# Mutating a minibinder against an HK97 gp10 family phage protein

The target is an HK97 gp10 family phage protein from Sphingomonadaceae.

Target sequence: MARIRGAKEHAARLRRLTSPEAANVLTQALFTVGQNVQTDAQTSITTGAVSGNSHKPSAPGTPPNNDSGTLANNIETIIAGPLHVQVTSNAPYAAIQEFGGTINHPGGTAYFIGDGGLAVFVPDSSILSTYLPRTKPHTITLPERPYMRPAVAKNRKPGIELVRKAVNKLLSGTK

Starting binder sequence: QEERDIQAGEDDLMRGIALVMGLDEAEATEEVREANREASRAGDPLARFFAFVRRLRRYLEAQ

Backbone model:
Amino acid sequence: MARIRGAKEHAARLRRLTSPEAANVLTQALFTVGQNVQTDAQTSITTGAVSGNSHKPSAPGTPPNNDSGTLANNIETIIAGPLHVQVTSNAPYAAIQEFGGTINHPGGTAYFIGDGGLAVFVPDSSILSTYLPRTKPHTITLPERPYMRPAVAKNRKPGIELVRKAVNKLLSGTK
Amino acid sequence: QEERDIQAGEDDLMRGIALVMGLDEAEATEEVREANREASRAGDPLARFFAFVRRLRRYLEAQ
């Protein structure tokens, strides 16, 4: 007696998974998983998990275009082929936000040294900026601020369940 | 520099199928690993999937 009940029947029914129709159904299930990942990544960004609403300047200079709206709006789920779904993050600096890294800043930001020896940056719209020294070209090392990896991790188990349901539907007699 | 694309789990698809067929999580993980090893270098998810289905059918028929 087989350890797995109905193993030979299951083996025979697995042929249903090798049709183009089955591939389409399974691809749609993967697409749904990808959309859930996308939603969670976007939600993480828009609730402030990735950025503050004000650029508190990390050390001299801030990356240009580190707008959380731009980051969230450029996450998309695509079908790259049969059984192949990708969740992409296409914003400028997306990788540096997720993994951290080094940015070359061109300098030119007005500043003065405040209490504790920390730089205080002054916007160019302030008349005070005319009288202040400006930063030189320099590098900035940024910590990672993951949004994609946590969304993927959160959706792993629910994603398997979505796939399981799609497989069961296919095996129960869908053409 | 760094990978920006995160793929929805193709291995999770295969593991899900194995679980539906009655394998436990350890067995399902091992069968996916073995299918990926046999398919090696496969950049084509469809070819990998068909190799997995063939392997899983042989496993079930041997039960």

Every structure and effect described here comes from computational prediction rather than measurement.

## Leu19 to Gln

The first candidate changes Leu19, which sits in the binder's first helix and packs against the target's Arg164. The predicted binding verdict is unfavorable, so the starting design remains the baseline.

The variant has no reliable docked position. Arginine has a hydrocarbon stem beneath its charged tip, and leucine probably covers that stem better than a polar glutamine can.

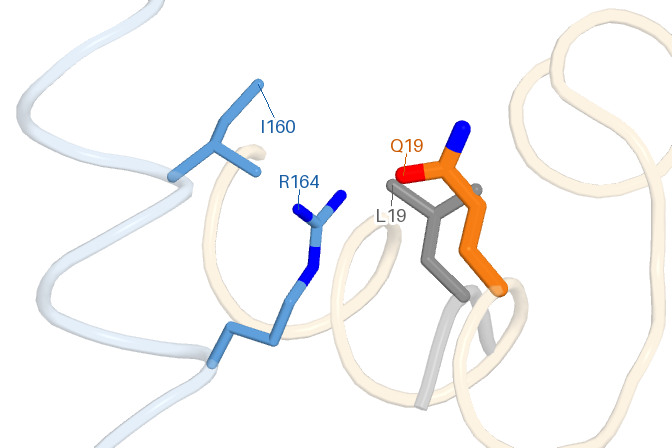
Leu19 to Gln laid onto the earlier pose, with the old side chain in gray, the new one in orange and target Ile160 and Arg164 in blue. Only one of the repeated predictions is pictured each time, with dashes for its possible hydrogen bonds; only those that persist from model to model count as bonds in the text.

## Gly16 to Asn

Binder Gly16, in the same helix, only grazes the target's Ile160 and Val163. With Asn here, the model suggests a poorer binder than the baseline, and the mutation is dropped.

No convincing complex emerges. The neighboring target side chains are hydrophobic, so an amide would plausibly give up water without finding hydrogen-bond partners to replace it.

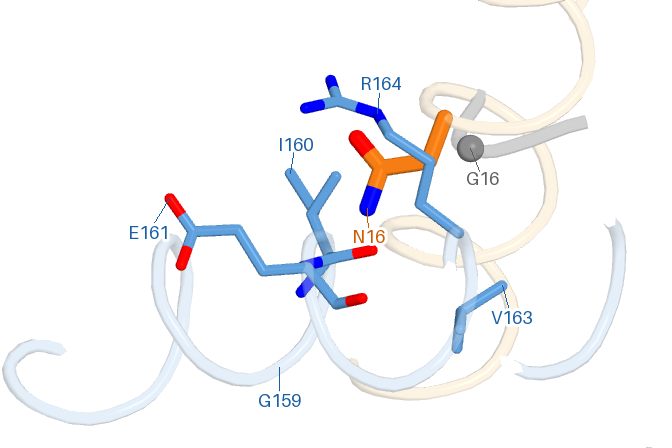
Gly16 to Asn laid onto the earlier pose, near target Ile160, Val163 and Arg164.

## Met21 to Ser

Met21, further along the binder's first helix, lies against target His10, Leu14 and Leu171. With Ser in its place, the predicted association deteriorates, and Met stays.

The binder's placement becomes uncertain. Serine is small and polar, and likely leaves this largely nonpolar patch poorly covered.

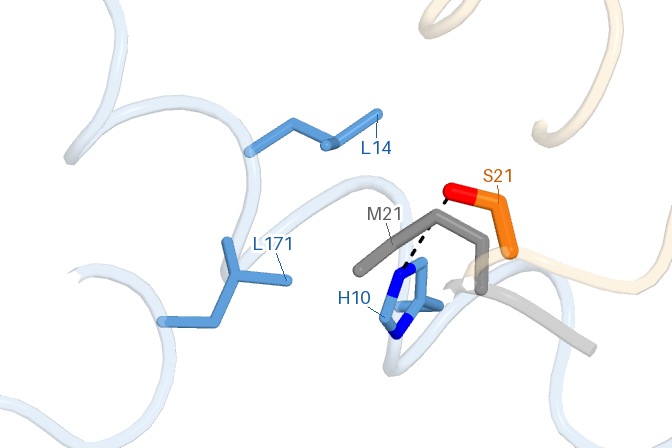
Met21 to Ser, with target His10, Leu14 and Leu171.

## Gly16 to Val

This candidate puts Val at binder position 16, where glycine makes only glancing contact with target Ile160 and Val163. The result is a predicted gain in affinity, and the variant becomes the baseline.

Val16 packs against target Arg164. Elsewhere, binder Leu46 picks up target Pro82, while binder Leu13 and Val20 lose target Leu30 and Val167, respectively. Binder Arg15 also no longer sits close to the like charge of target Arg156. A compact hydrophobic side chain probably fills space that glycine leaves empty, without the cost of burying asparagine's amide.

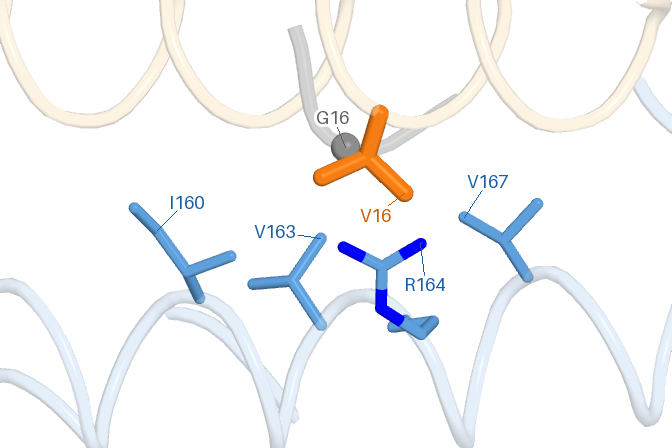
Gly16 to Val, with target Ile160, Val163, Arg164 and Val167.

## Val16 to Tyr

The binder's new Val16, resting on target Arg164, is now swapped for Tyr. The mutation is predicted to reduce affinity sharply, so Val is kept.

The model cannot settle on a bound arrangement. Taken together, Gly, Asn, Val and Tyr suggest a small nonpolar space between the helices, with too little room for an aromatic ring.

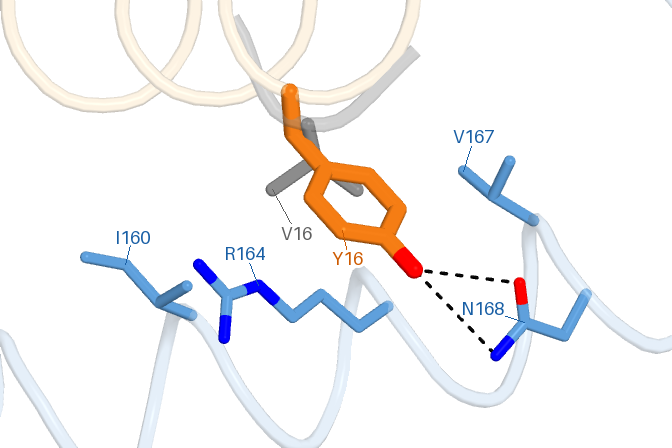
Val16 to Tyr, with target Ile160, Arg164, Val167 and Asn168.

## Leu13 to Gln

Leu13, in the binder's first helix, contacts target Leu26 and Val163. The Gln variant is expected to associate far less readily than the baseline and is set aside.

It yields no trustworthy pose. Leucine bridges hydrophobic residues from separate target helices, and glutamine, although similar in size, probably brings too much polarity between them.

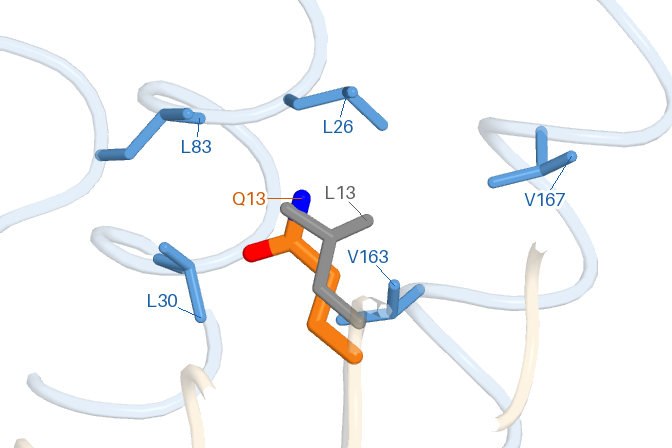
Leu13 to Gln, with target Leu26, Leu30, Leu83, Val163 and Val167.

## Met21 to Val

Here Val replaces binder Met21, which still touches target His10, Leu14 and Leu171. The computed verdict is favorable, and the baseline now carries both Val16 and Val21.

Val21 keeps His10 and Leu14 but no longer reaches Leu171. Binder Val20 regains target Val167, while binder Asp12 and Leu46 lose their packing on target Ile160 and Leu83. Given the serine result, nonpolar character seems to matter more than length. Valine's lower flexibility may also help, though the contacts alone do not show why it beats methionine.

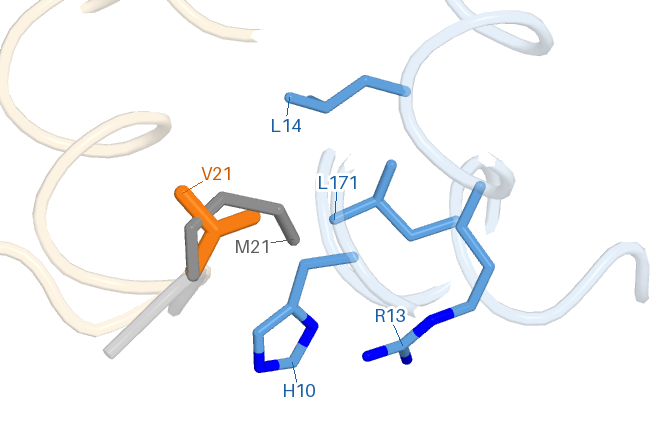
Met21 to Val, with target His10, Arg13, Leu14 and Leu171.

## Leu13 to Glu

Binder Leu13, still against target Leu26 and Val163, becomes Glu. The prediction is a much poorer binder, and Leu is retained.

As with Gln, the docking is unresolved. Burying a carboxylate among hydrocarbons is costly, and the neutral amide's result suggests that this site dislikes polarity whether or not it is charged.

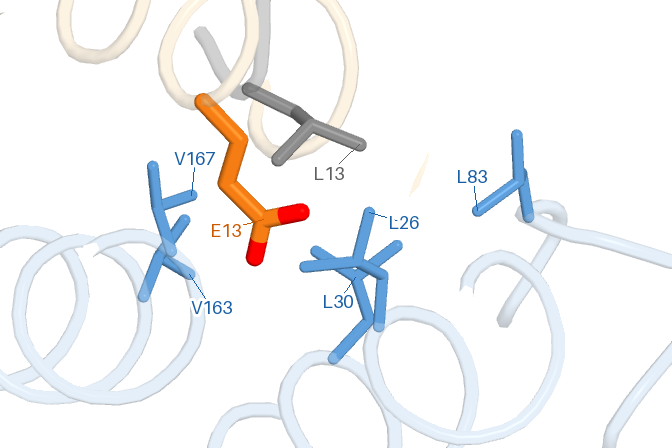
Leu13 to Glu laid onto the earlier pose, with target Leu26, Leu30, Leu83, Val163 and Val167.

## Arg57 to Val

Arg57, in the binder's third helix, hydrogen-bonds to the backbone of target Ala11 and packs on Ala11, Leu14 and Arg15, which puts it near Arg15's positive charge. With Val, the modelled association weakens, so Arg stays.

Val57 still touches target Leu14 and Arg15 but loses Ala11. The like-charge pairing disappears, and binder Glu61 trades its packing on Ala11 for a salt bridge to Arg15. That tidier charge arrangement apparently does not repay the lost backbone hydrogen bond and packing.

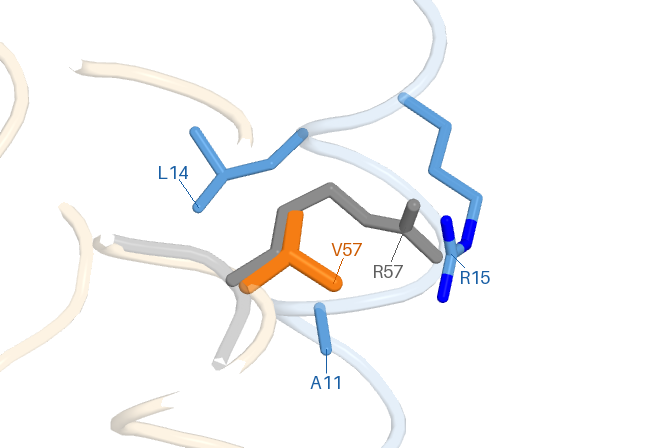
Arg57 to Val, with target Ala11, Leu14 and Arg15.

## Val53 to Phe

This candidate places Phe at binder Val53, a third-helix residue that sits on target Leu14 and Thr18. A large loss of affinity is predicted, and the baseline is unchanged.

The binder adopts a different pose, with Phe53 against target Leu30 and Leu83. The ring likely cannot fit where valine does, so these new hydrophobic contacts come at the price of the original arrangement.

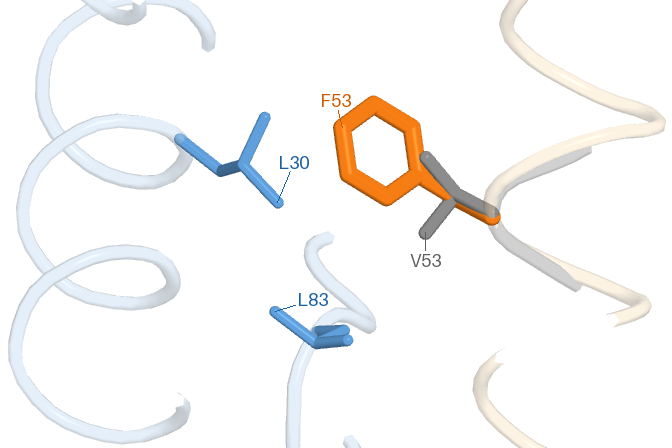
Val53 to Phe with the old binder laid onto the new pose, near target Leu30 and Leu83.

## Gln63 to Glu

Gln63, the binder's C-terminal residue, lies in a loop against target Ile4 and Ala7. Changing it to Glu is computed to be strongly affinity-reducing, and it is not carried forward.

Glu63 merely brushes target Met1 and Arg3. Binder Leu60 also loses target Ile4, and binder Ile6 and Glu10 lose target Met148 and His84. Since the shape hardly changes, the added charge is the likely cause, perhaps by pulling the terminus off a nonpolar surface.

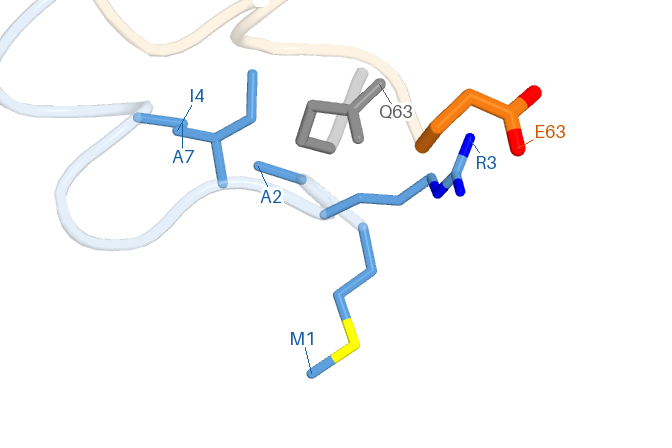
Gln63 to Glu, with target Met1, Arg3, Ile4 and Ala7.

## Ile17 to Phe

Ile17, in the binder's first helix, nestles against target Leu17 and Val167. The Phe variant is predicted to bind far less readily than the baseline, so Ile remains.

No dependable complex is found. Both side chains are hydrophobic, which points to shape: a broad, flat ring probably crowds a site that suits a branched aliphatic group.

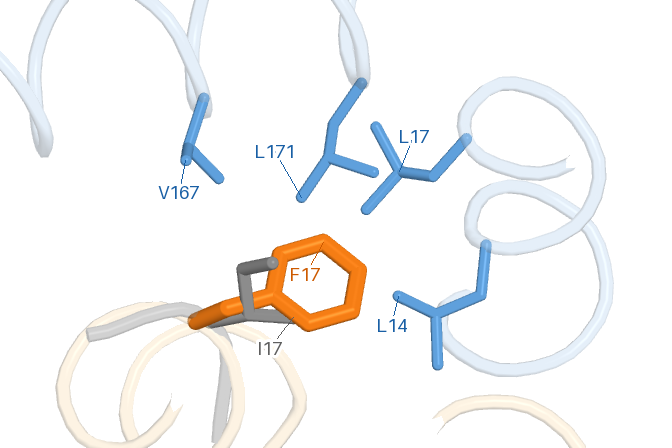
Ile17 to Phe laid onto the earlier pose, with target Leu14, Leu17, Val167 and Leu171.

## Glu27 to Trp

Glu27, in the binder's second helix, forms a salt bridge with target Arg3. For Trp at this position, the predicted verdict is strongly unfavorable, and Glu is kept.

Trp27 makes no lasting contact with the target, and binder Glu10 loses its packing on target His84. Tryptophan can stack on arginine in principle, but here it seems to remove a useful ion pair and offer nothing in return.

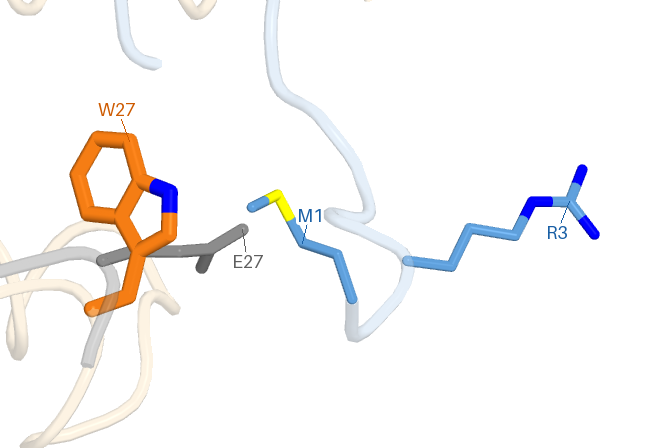
Glu27 to Trp, with target Met1 and Arg3.

## Phe50 to Leu

Binder Phe50, in the third helix, packs on target Thr18 and Ser19. With Leu, the model indicates a better binder, and the mutation joins Val16 and Val21 in the baseline.

Leu50 keeps Thr18 and lets go of Ser19. Binder Glu10 switches from packing on target His84 to hydrogen-bonding with it, and binder Asp12 gains packing on target Arg156 and Ile160, although binder Val20 loses target Val167. The smaller side chain may let the binder seat itself better, with the benefit appearing away from the mutation.

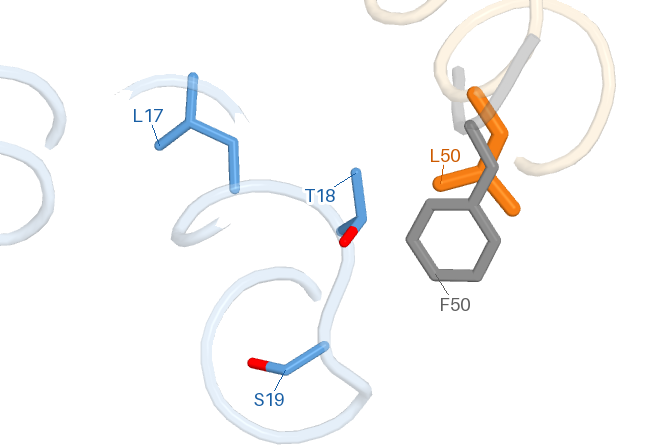
Phe50 to Leu, with target Leu17, Thr18 and Ser19.

## Ile6 to Arg

In this baseline, Ile6 near the start of the binder's first helix only skims the target strand at Val85, Gln86 and Val87. With Arg, the predicted association worsens, and the mutation is discarded.

Arg6 packs on target Gln86, but the hydrogen bond from binder Glu10 to target His84 disappears. Arginine might compete for the glutamate one turn away, though that is only an inference.

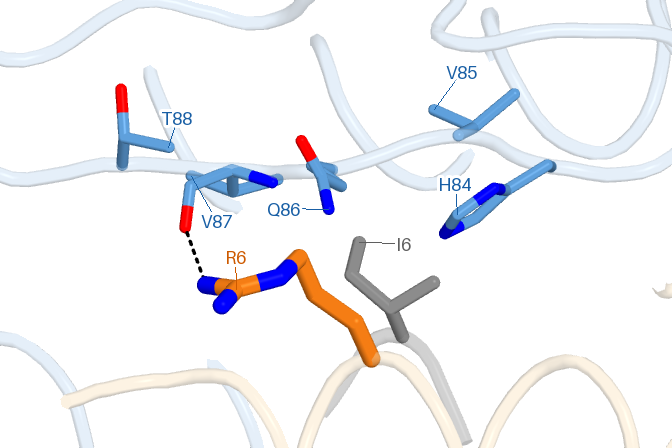
Ile6 to Arg, with target His84, Val85, Gln86 and Val87.

## Gln63 to Ile

This candidate puts Ile at the binder's terminal Gln63, which contacts target Ile4 and Ala7. Predicted affinity drops steeply, so Gln stays.

Ile63 makes only slight contact with target Ile4. The bond between binder Glu10 and target His84 goes too, as does the packing of binder Asp12 on target Arg156. Both a charged and a hydrophobic replacement fare badly, so glutamine's combination of reach and neutrality may be what fits. The local contacts do not fully explain losses this large.

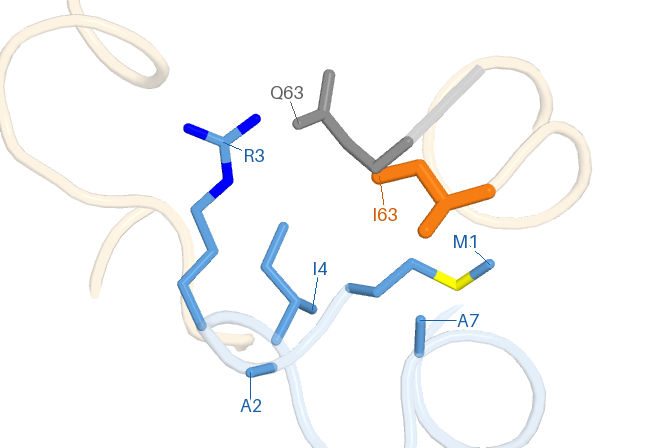
Gln63 to Ile, with target Met1, Arg3, Ile4 and Ala7.

## Ser40 to Gly

Ser40 sits in a binder loop and has no persistent contact with the target. Changing it to Gly is predicted to be about affinity-neutral, and the baseline keeps Ser.

Gly40 does not engage the target either. Binder Arg4 picks up target Phe99, with no evident benefit. The loop probably tolerates the change because this position lies away from the interface.

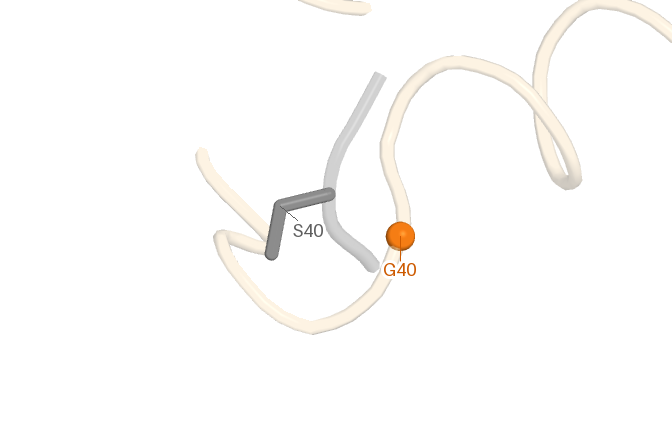
Ser40 to Gly, with no target residue near enough to be drawn.

## Glu27 to Val

Val now replaces binder Glu27, the salt-bridge partner of target Arg3. The variant is expected to associate less readily than the baseline and is not adopted.

Val27 has no stable target contact. Binder Pro45 gains target Leu83, while binder Asp12 loses its packing on target Arg156. The setback is smaller than with Trp, but both mutations remove the ion pair, suggesting that the negative charge is what counts here.

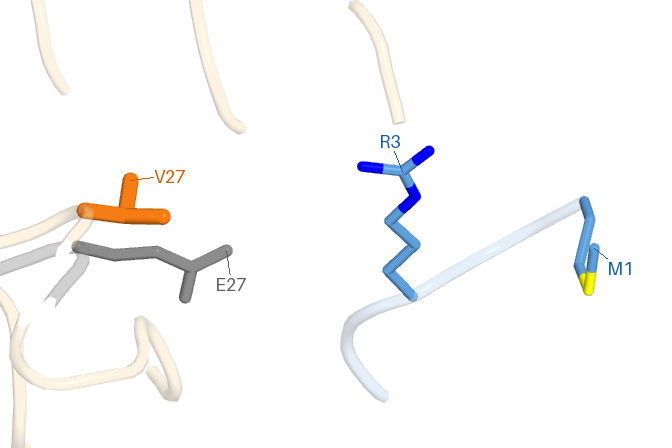
Glu27 to Val, with target Met1 and Arg3.

## The final design and what the target wants

The best design combines Gly16 to Val, Met21 to Val and Phe50 to Leu. It is predicted to bind far better than the starting design, and its interface is modelled with confidence.

Final binder sequence: QEERDIQAGEDDLMRVIALVVGLDEAEATEEVREANREASRAGDPLARFLAFVRRLRRYLEAQ

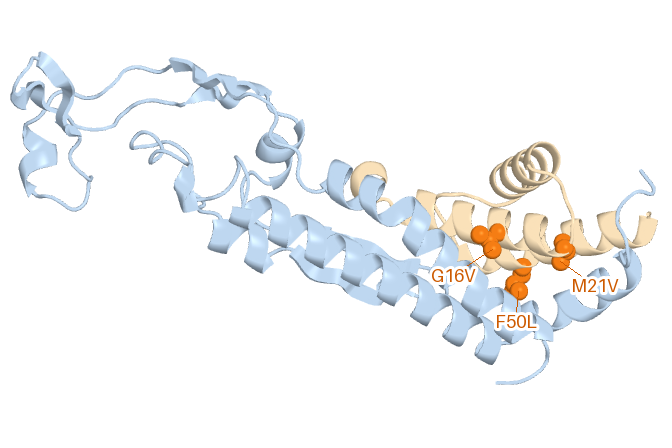
The whole final complex, with the target in pale blue, the binder in pale orange and the side chains that differ from the start as orange spheres.

The predictions favor closely fitted aliphatic side chains on the binder's first and third helices. In the first, Leu13 meets target Leu26 and Val163, Val16 meets Val163, Arg164 and Val167, Ile17 meets Leu17 and Val167, and Val21 meets His10 and Leu14. Binder Leu19 is also preferred over Gln. In the third helix, Leu50 and Val53 cover target Thr18, with Val53 also touching Leu14. Binder Phe49, Leu56 and Leu60 extend this hydrophobic face, but no mutation tests them.

Around that core, the predictions favor specific polar residues on the binder: Glu27 paired with target Arg3, Arg57 bonded to the backbone of target Ala11, and a neutral Gln63 against target Ile4 and Ala7. Binder Asp12 and Glu10 add a salt bridge to target Arg156 and a hydrogen bond to target His84, though neither is tested directly.

On the same computed evidence, avoid small polar, amide or acidic replacements in the hydrophobic face, as tried at binder positions 13, 16, 19 and 21. Also avoid aromatic rings at 16, 17 and 53, Arg at 6, and hydrophobic substitutes at 27, 57 and 63. The modelled target favors filling a gap with a compact side chain, and even trimming a large one, over simply adding bulk.